A lone tryptophan, set in a helix among aliphatic and charged side chains, was the landmark of the site studied here on a four helix bundle protein from Gemmatimonas.

The target had this sequence: MQDPANIQAWHRAIELAVRVHRITRSIRRAEAPGLASQLRRAVGSIPTNIAEGVGQPTAADCARFLSYAISSAFEVESHLVLAEKLGLRLPGIGDAIDETRQVRRMTYGLRQHFVRKAADEKAAAKGKEASRPSDLPPPP

The binder, a nanobody (VHH), began as: QVQLQESGGGLVQAGGSLRLSCVASGRISDDRTDVWFRQAPGKERKFVAAILDDYTTYAESVKGRFTISRDNAKNTVHLQMNSLKPEDTAVYYCHSYVYKTREQYWGKGTQVTVSS

Here is the predicted structure of the unmutated complex.
Amino acid sequence: MQDPANIQAWHRAIELAVRVHRITRSIRRAEAPGLASQLRRAVGSIPTNIAEGVGQPTAADCARFLSYAISSAFEVESHLVLAEKLGLRLPGIGDAIDETRQVRRMTYGLRQHFVRKAADEKAAAKGKEASRPSDLPPPP
Amino acid sequence: QVQLQESGGGLVQAGGSLRLSCVASGRISDDRTDVWFRQAPGKERKFVAAILDDYTTYAESVKGRFTISRDNAKNTVHLQMNSLKPEDTAVYYCHSYVYKTREQYWGKGTQVTVSS
Repeated sequence: MQDPANIQAWHRAIELAVRVHRITRSIRRAEAPGLASQLRRAVGSIPTNIAEGVGQPTAADCARFLSYAISSAFEVESHLVLAEKLGLRLPGIGDAIDETRQVRRMTYGLRQHFVRKAADEKAAAKGKEASRPSDLPPPP
Repeated sequence: QVQLQESGGGLVQAGGSLRLSCVASGRISDDRTDVWFRQAPGKERKFVAAILDDYTTYAESVKGRFTISRDNAKNTVHLQMNSLKPEDTAVYYCHSYVYKTREQYWGKGTQVTVSS
């Protein structure tokens, strides 16, 4: 992970968490009880699940943790859209919604890489099993 | 070029505590994310904790036991590690990311070994 794409997705998620954190400083408790803490919890889960996912021993488990990150991104978007519809007048909220969507799409692309890798690993294991009785082609 | 240098690693018994420090050799913008990663032998580098302004986040495996903090006046980042377990044995790396310029800085790591 170690791979630049994984590090970039993770840093984008951290930057989103900071952006959302700053927005929550403008949420008055009386106007939206619990919204700030729910946003902070949900947005913090995105980078945590990305980091956990890319450290998994199997590609299938990588994809599972990235699905959790995507779910957290949907939750963040839902809370931000709700805040907007409640008329809370939070500076930067439109940009935060857009960045949440961008981080989700980037994370989805990363997940699809691991889904395809898991399928390739399964196909390779099946091919080895099928060709085990010594009918392997010679190397090129 | 700015370099990061970790210190405070060592050998400690399970249940013990260590405090890691990361010092930058030059000025880095206060508008940065500071991160601790760790890498156990033969394993991939894993996220431990991050701080940006007063925002902190932790890997689930260390939540409640580790605390990240930053002293902007000393240009230093700390990781307080309590209730250490053998699973925490790793090389710990500090990392800084300046989001306006996208500059990244990495330390060379400090070994933490937790004996049972």

All structures and effects on binding were computed, and none was tested by experiment. Residues are numbered sequentially along each chain, not by an antibody scheme. The starting design, which served as the first running best, could not be placed on the target with confidence.

The first trial combined V35L in CDR1 with D54H in CDR2, and our model suggested that the pair hindered recognition of the target. One edit enlarged an aliphatic side chain and the other removed a negative charge. Neither design had a reliable pose, so contacts offered no explanation, and neither edit could be singled out.

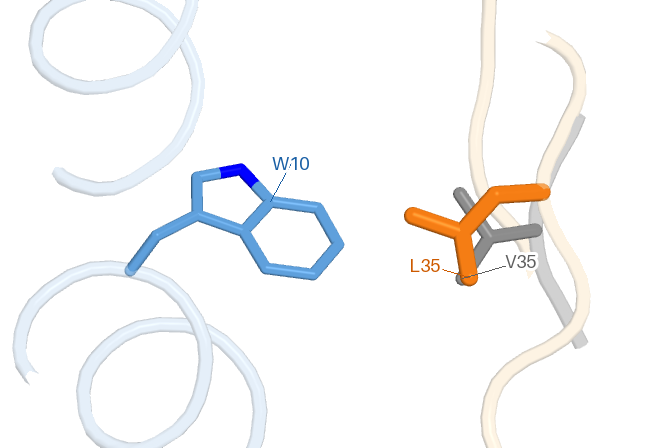
V35L is shown near target Trp10, with the old side chain gray, the new one orange and the target blue. The close-ups each come from a single predicted structure, whose polar contacts are dashed; the text counts only contacts that most of the models share.

The T33R variant of the second trial was predicted to bind worse than the running best. A small polar residue in CDR1 had become long and positively charged, but the binder's placement remained too uncertain to reveal a cause.

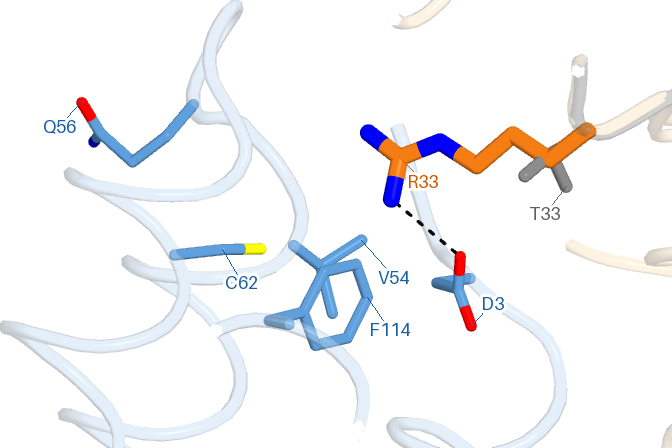
T33R is shown with target Asp3, Val54, Gln56, Cys62 and Phe114, the old binder laid onto the new pose.

After T57M in CDR2, the third trial, the predicted affinity was far higher. A well-defined pose emerged, in which binder Met57 lay against target Ile14, Pro47 and Thr48. Methionine is longer, more flexible and less polar than threonine, which probably let it span this largely nonpolar patch between helices. The edit was carried forward.

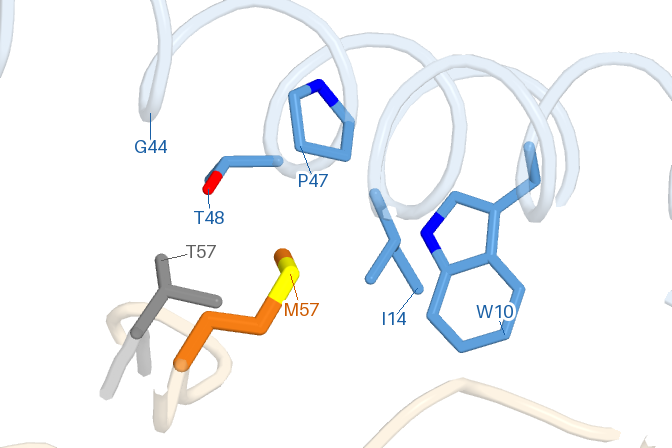
T57M is shown with target Trp10, Ile14, Gly44, Pro47 and Thr48.

In the fourth trial, the expected effect of Q104T on affinity was detrimental. Both side chains at this CDR3 position only grazed target Ile7. Elsewhere, binder Arg45 lost a backbone hydrogen bond to target Met1, while binder Tyr99 gained packing against target His11 and a hydrogen bond to its backbone. This exchange did not clearly explain the decline.

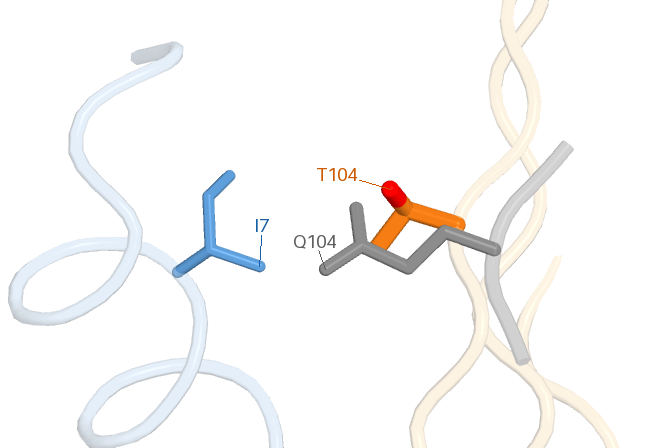
Q104T is shown beside target Ile7.

For the binder carrying Y97W, in the fifth trial, modeled association was disfavored relative to the running best. Tyr97 in CDR3 had rested against target His11; tryptophan kept that contact and also reached target Glu15. Broader contact was therefore no guarantee of improvement, perhaps because the bulkier ring fitted less comfortably.

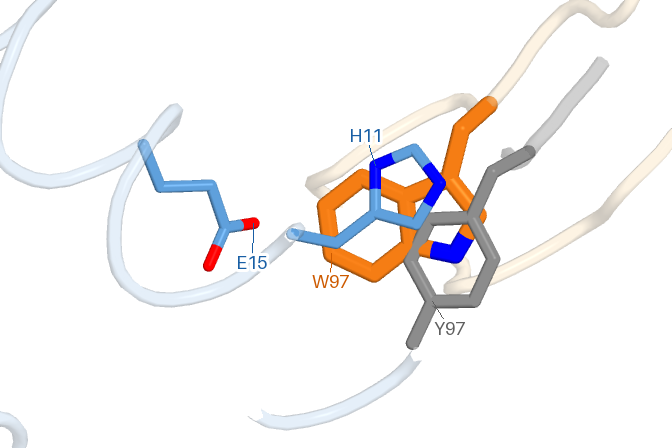
Y97W is shown with target His11 and Glu15.

Our model suggested that Y97T, the sixth trial, greatly hindered recognition. With the tyrosine that had met target His11 replaced, the binder no longer had a dependable pose. A short, branched threonine presumably could not supply the flat surface that an aromatic ring offers a histidine.

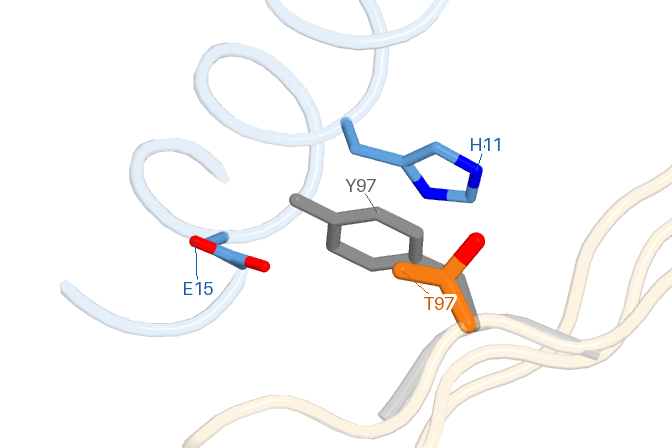
Y97T is shown with target His11 and Glu15, the variant laid onto the earlier design's pose.

The seventh trial joined Y55F to Y97W, and according to the prediction this variant bound far worse than the running best. Tyr55 in CDR2 had covered target Ala17, Val18 and His21, and binder Tyr97 had met target His11. Although both positions stayed aromatic, the pose became uncertain. Y97W alone had cost less, suggesting that losing the Tyr55 hydroxyl added to the harm.

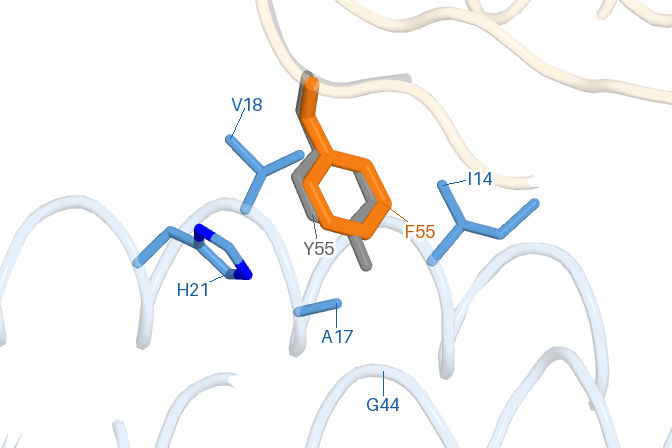
Y55F is shown with target Ile14, Ala17, Val18, His21 and Gly44.

After Y55M, in the eighth trial, the computed affinity was far lower. The ring that had lain across target Ala17, Val18 and His21 was gone, and no trustworthy placement remained. Hydrophobicity alone seemed insufficient here, a flexible chain being a poor substitute for a broad, rigid ring.

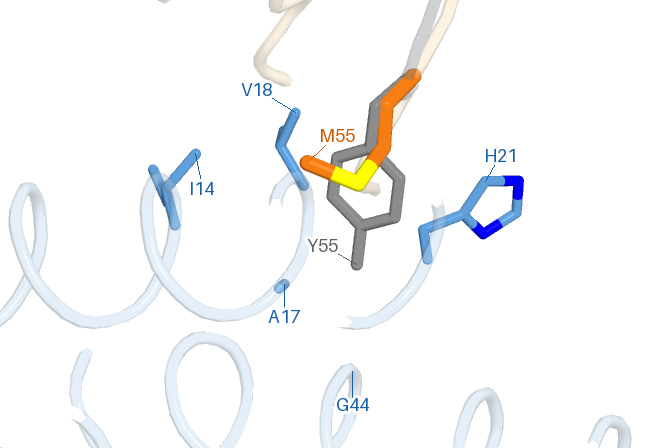
Y55M is shown with target Ile14, Ala17, Val18 and His21, the variant laid onto the earlier design's pose.

The predicted effect of L52M, the ninth trial, was strongly detrimental. Leu52 in CDR2 had nestled against target Ile14, Glu15 and Val18, whereas the methionine variant could not be placed reliably. The two side chains are similar in size, so leucine's branched shape was probably what suited this stretch of helix.

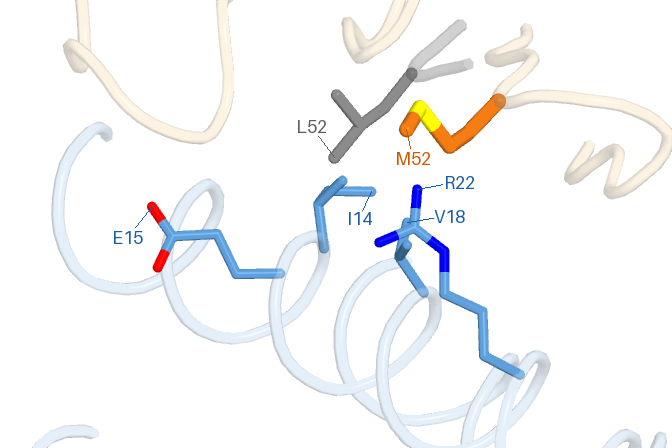
L52M is shown with target Ile14, Glu15, Val18 and Arg22.

For the binder carrying D31Y and Q104S, in the tenth trial, predicted association was favored over the running best. Asp31 in CDR1 had made no lasting contact, but Tyr31 leaned on target Glu15 and formed a hydrogen bond with it. Binder Ser104 gave up the glancing contact with target Ile7, and binder Arg45 and Tyr99 changed contacts as in the fourth trial. Replacing an acid with a hydrogen bond donor near a glutamate was a plausible source of the gain, though neither edit was tested alone. Both were carried forward.

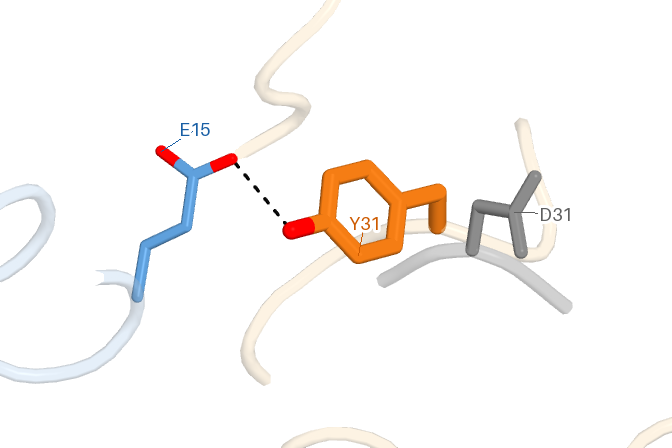
D31Y is shown beside target Glu15.

In the eleventh trial, our model suggested that M57S hindered recognition. Binder Met57 had been seated against target Ile14 and Pro47, while serine merely brushed target Ile14 and Thr48. Like the original threonine, it appeared too short and polar to cover this patch.

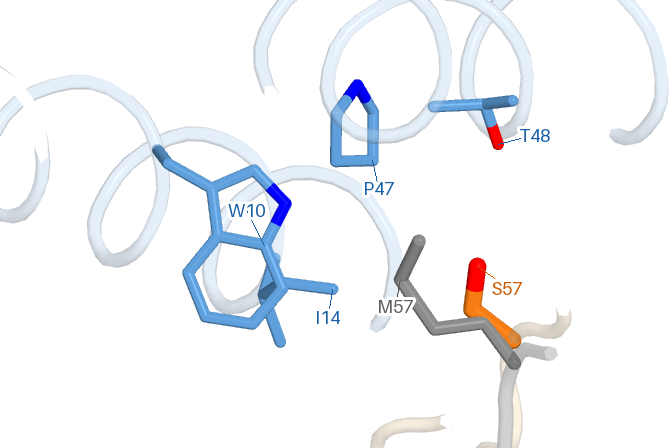
M57S is shown with target Trp10, Ile14, Pro47 and Thr48.

The twelfth trial paired Y97K with Y99F, and the variant was predicted to bind far worse than the running best. Both CDR3 tyrosines had pressed against target His11. Binder Tyr97 had also formed a hydrogen bond with target Gln8, while binder Tyr99 had bonded to the His11 backbone and touched target Glu15. The edits removed one ring and both hydroxyls, and the pose became unreliable, but their shares in the loss could not be separated.

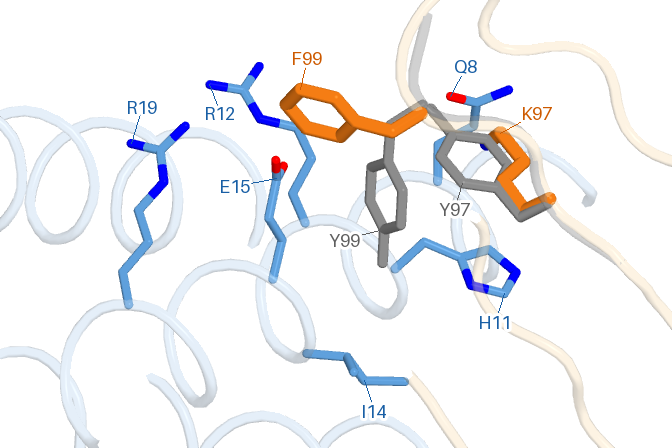
Y97K and Y99F are shown near target Gln8, His11 and Glu15, the variant laid onto the earlier design's pose.

After Y31R, the thirteenth trial, the modeled affinity was far lower. Arginine might have seemed a natural partner for target Glu15, yet the tyrosine's packing and hydrogen bond gave way to an ill-defined pose. Complementary charge apparently could not replace the geometry of a ring tipped with a hydroxyl.

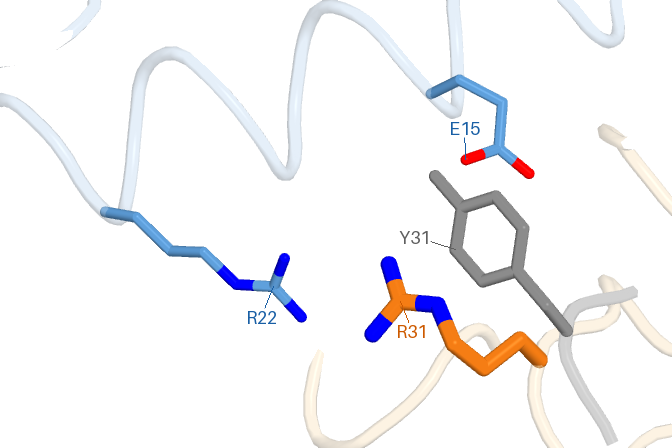
Y31R is shown with target Glu15 and Arg22.

In the fourteenth trial, the expected effect of V98P on affinity was beneficial. Neither valine nor proline at this CDR3 position touched the target persistently, but binder Phe37 gained contact with target Met1, and binder Tyr97 with target Ile7. Proline restricts the backbone and may have held the flanking tyrosines in a useful arrangement. The edit was carried forward.

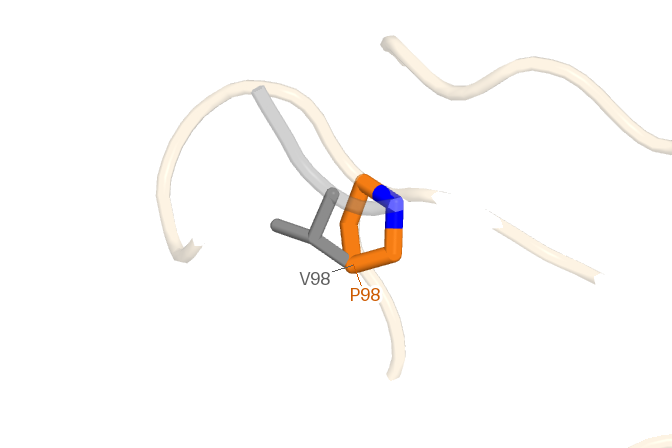
V98P is shown with no target residue close enough to be drawn.

For the binder carrying R32A, in the fifteenth trial, computed association was strongly disfavored relative to the running best. Neither side chain at this CDR1 position engaged the target steadily. Nevertheless, the pose shifted: binder Tyr31 lost its hydrogen bond to target Glu15, and binder Phe37 parted from target Met1 and Trp10. The arginine thus seemed to act indirectly, possibly by supporting the shape of its loop.

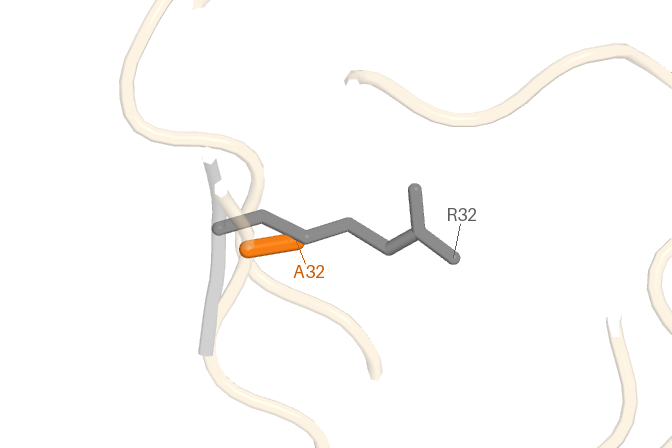
R32A is shown with no target residue close enough to be drawn.

The sixteenth trial made Y55F alone, and our model suggested that it hindered recognition. Binder Phe55 kept the contacts with target Ala17, Val18 and His21 and added target Ile14, but the two contacts gained with V98P disappeared. The tyrosine hydroxyl had shown no hydrogen bond to the target, so its advantage may have been indirect.

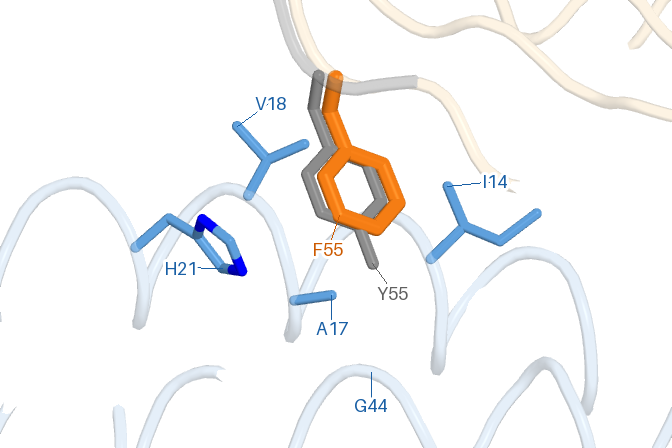
Y55F is shown among target Ile14, Ala17, Val18, His21 and Gly44.

The best design overall came from the fourteenth trial and carried D31Y, T57M, V98P and Q104S. It had a confidently modeled interface and was predicted to bind far better than the start.

Its sequence was: QVQLQESGGGLVQAGGSLRLSCVASGRISDYRTDVWFRQAPGKERKFVAAILDDYTMYAESVKGRFTISRDNAKNTVHLQMNSLKPEDTAVYYCHSYPYKTRESYWGKGTQVTVSS

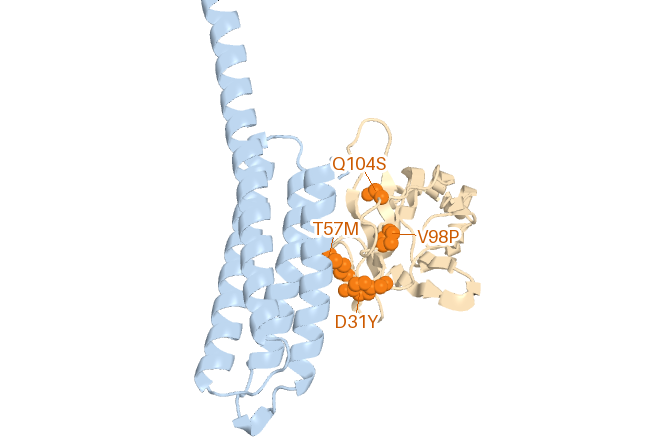
The final complex is shown with the target pale blue, the binder pale orange and the side chains changed from the start as orange spheres.

The predictions favored a binder that covered the target's helical face with closely matched shapes. In CDR2, that meant a branched Leu52 against target Ile14 and Val18, an aromatic Tyr55 across target Ala17, Val18 and His21, and a long, nonpolar Met57 reaching target Ile14, Pro47 and Thr48. Around target His11 and Glu15, they favored tyrosines at binder positions 31, 97 and 99, offering both rings and hydroxyls, with apparent support from binder Arg32 and Pro98.

Other modeled contacts were less thoroughly tested. Binder Val35, Phe37 and Phe47 surrounded the landmark target Trp10, binder Thr33 and His95 met target His11, and binder Asp53 and Asp54 formed salt bridges with target Arg22 and Arg25, respectively.

The predictions argued against short polar residues at binder position 57, methionine at 52 or 55, arginine at 31, alanine at 32, and threonine at 97 or 104. Even the seemingly conservative exchanges of tyrosine for phenylalanine at 55 and for tryptophan at 97 were disfavored.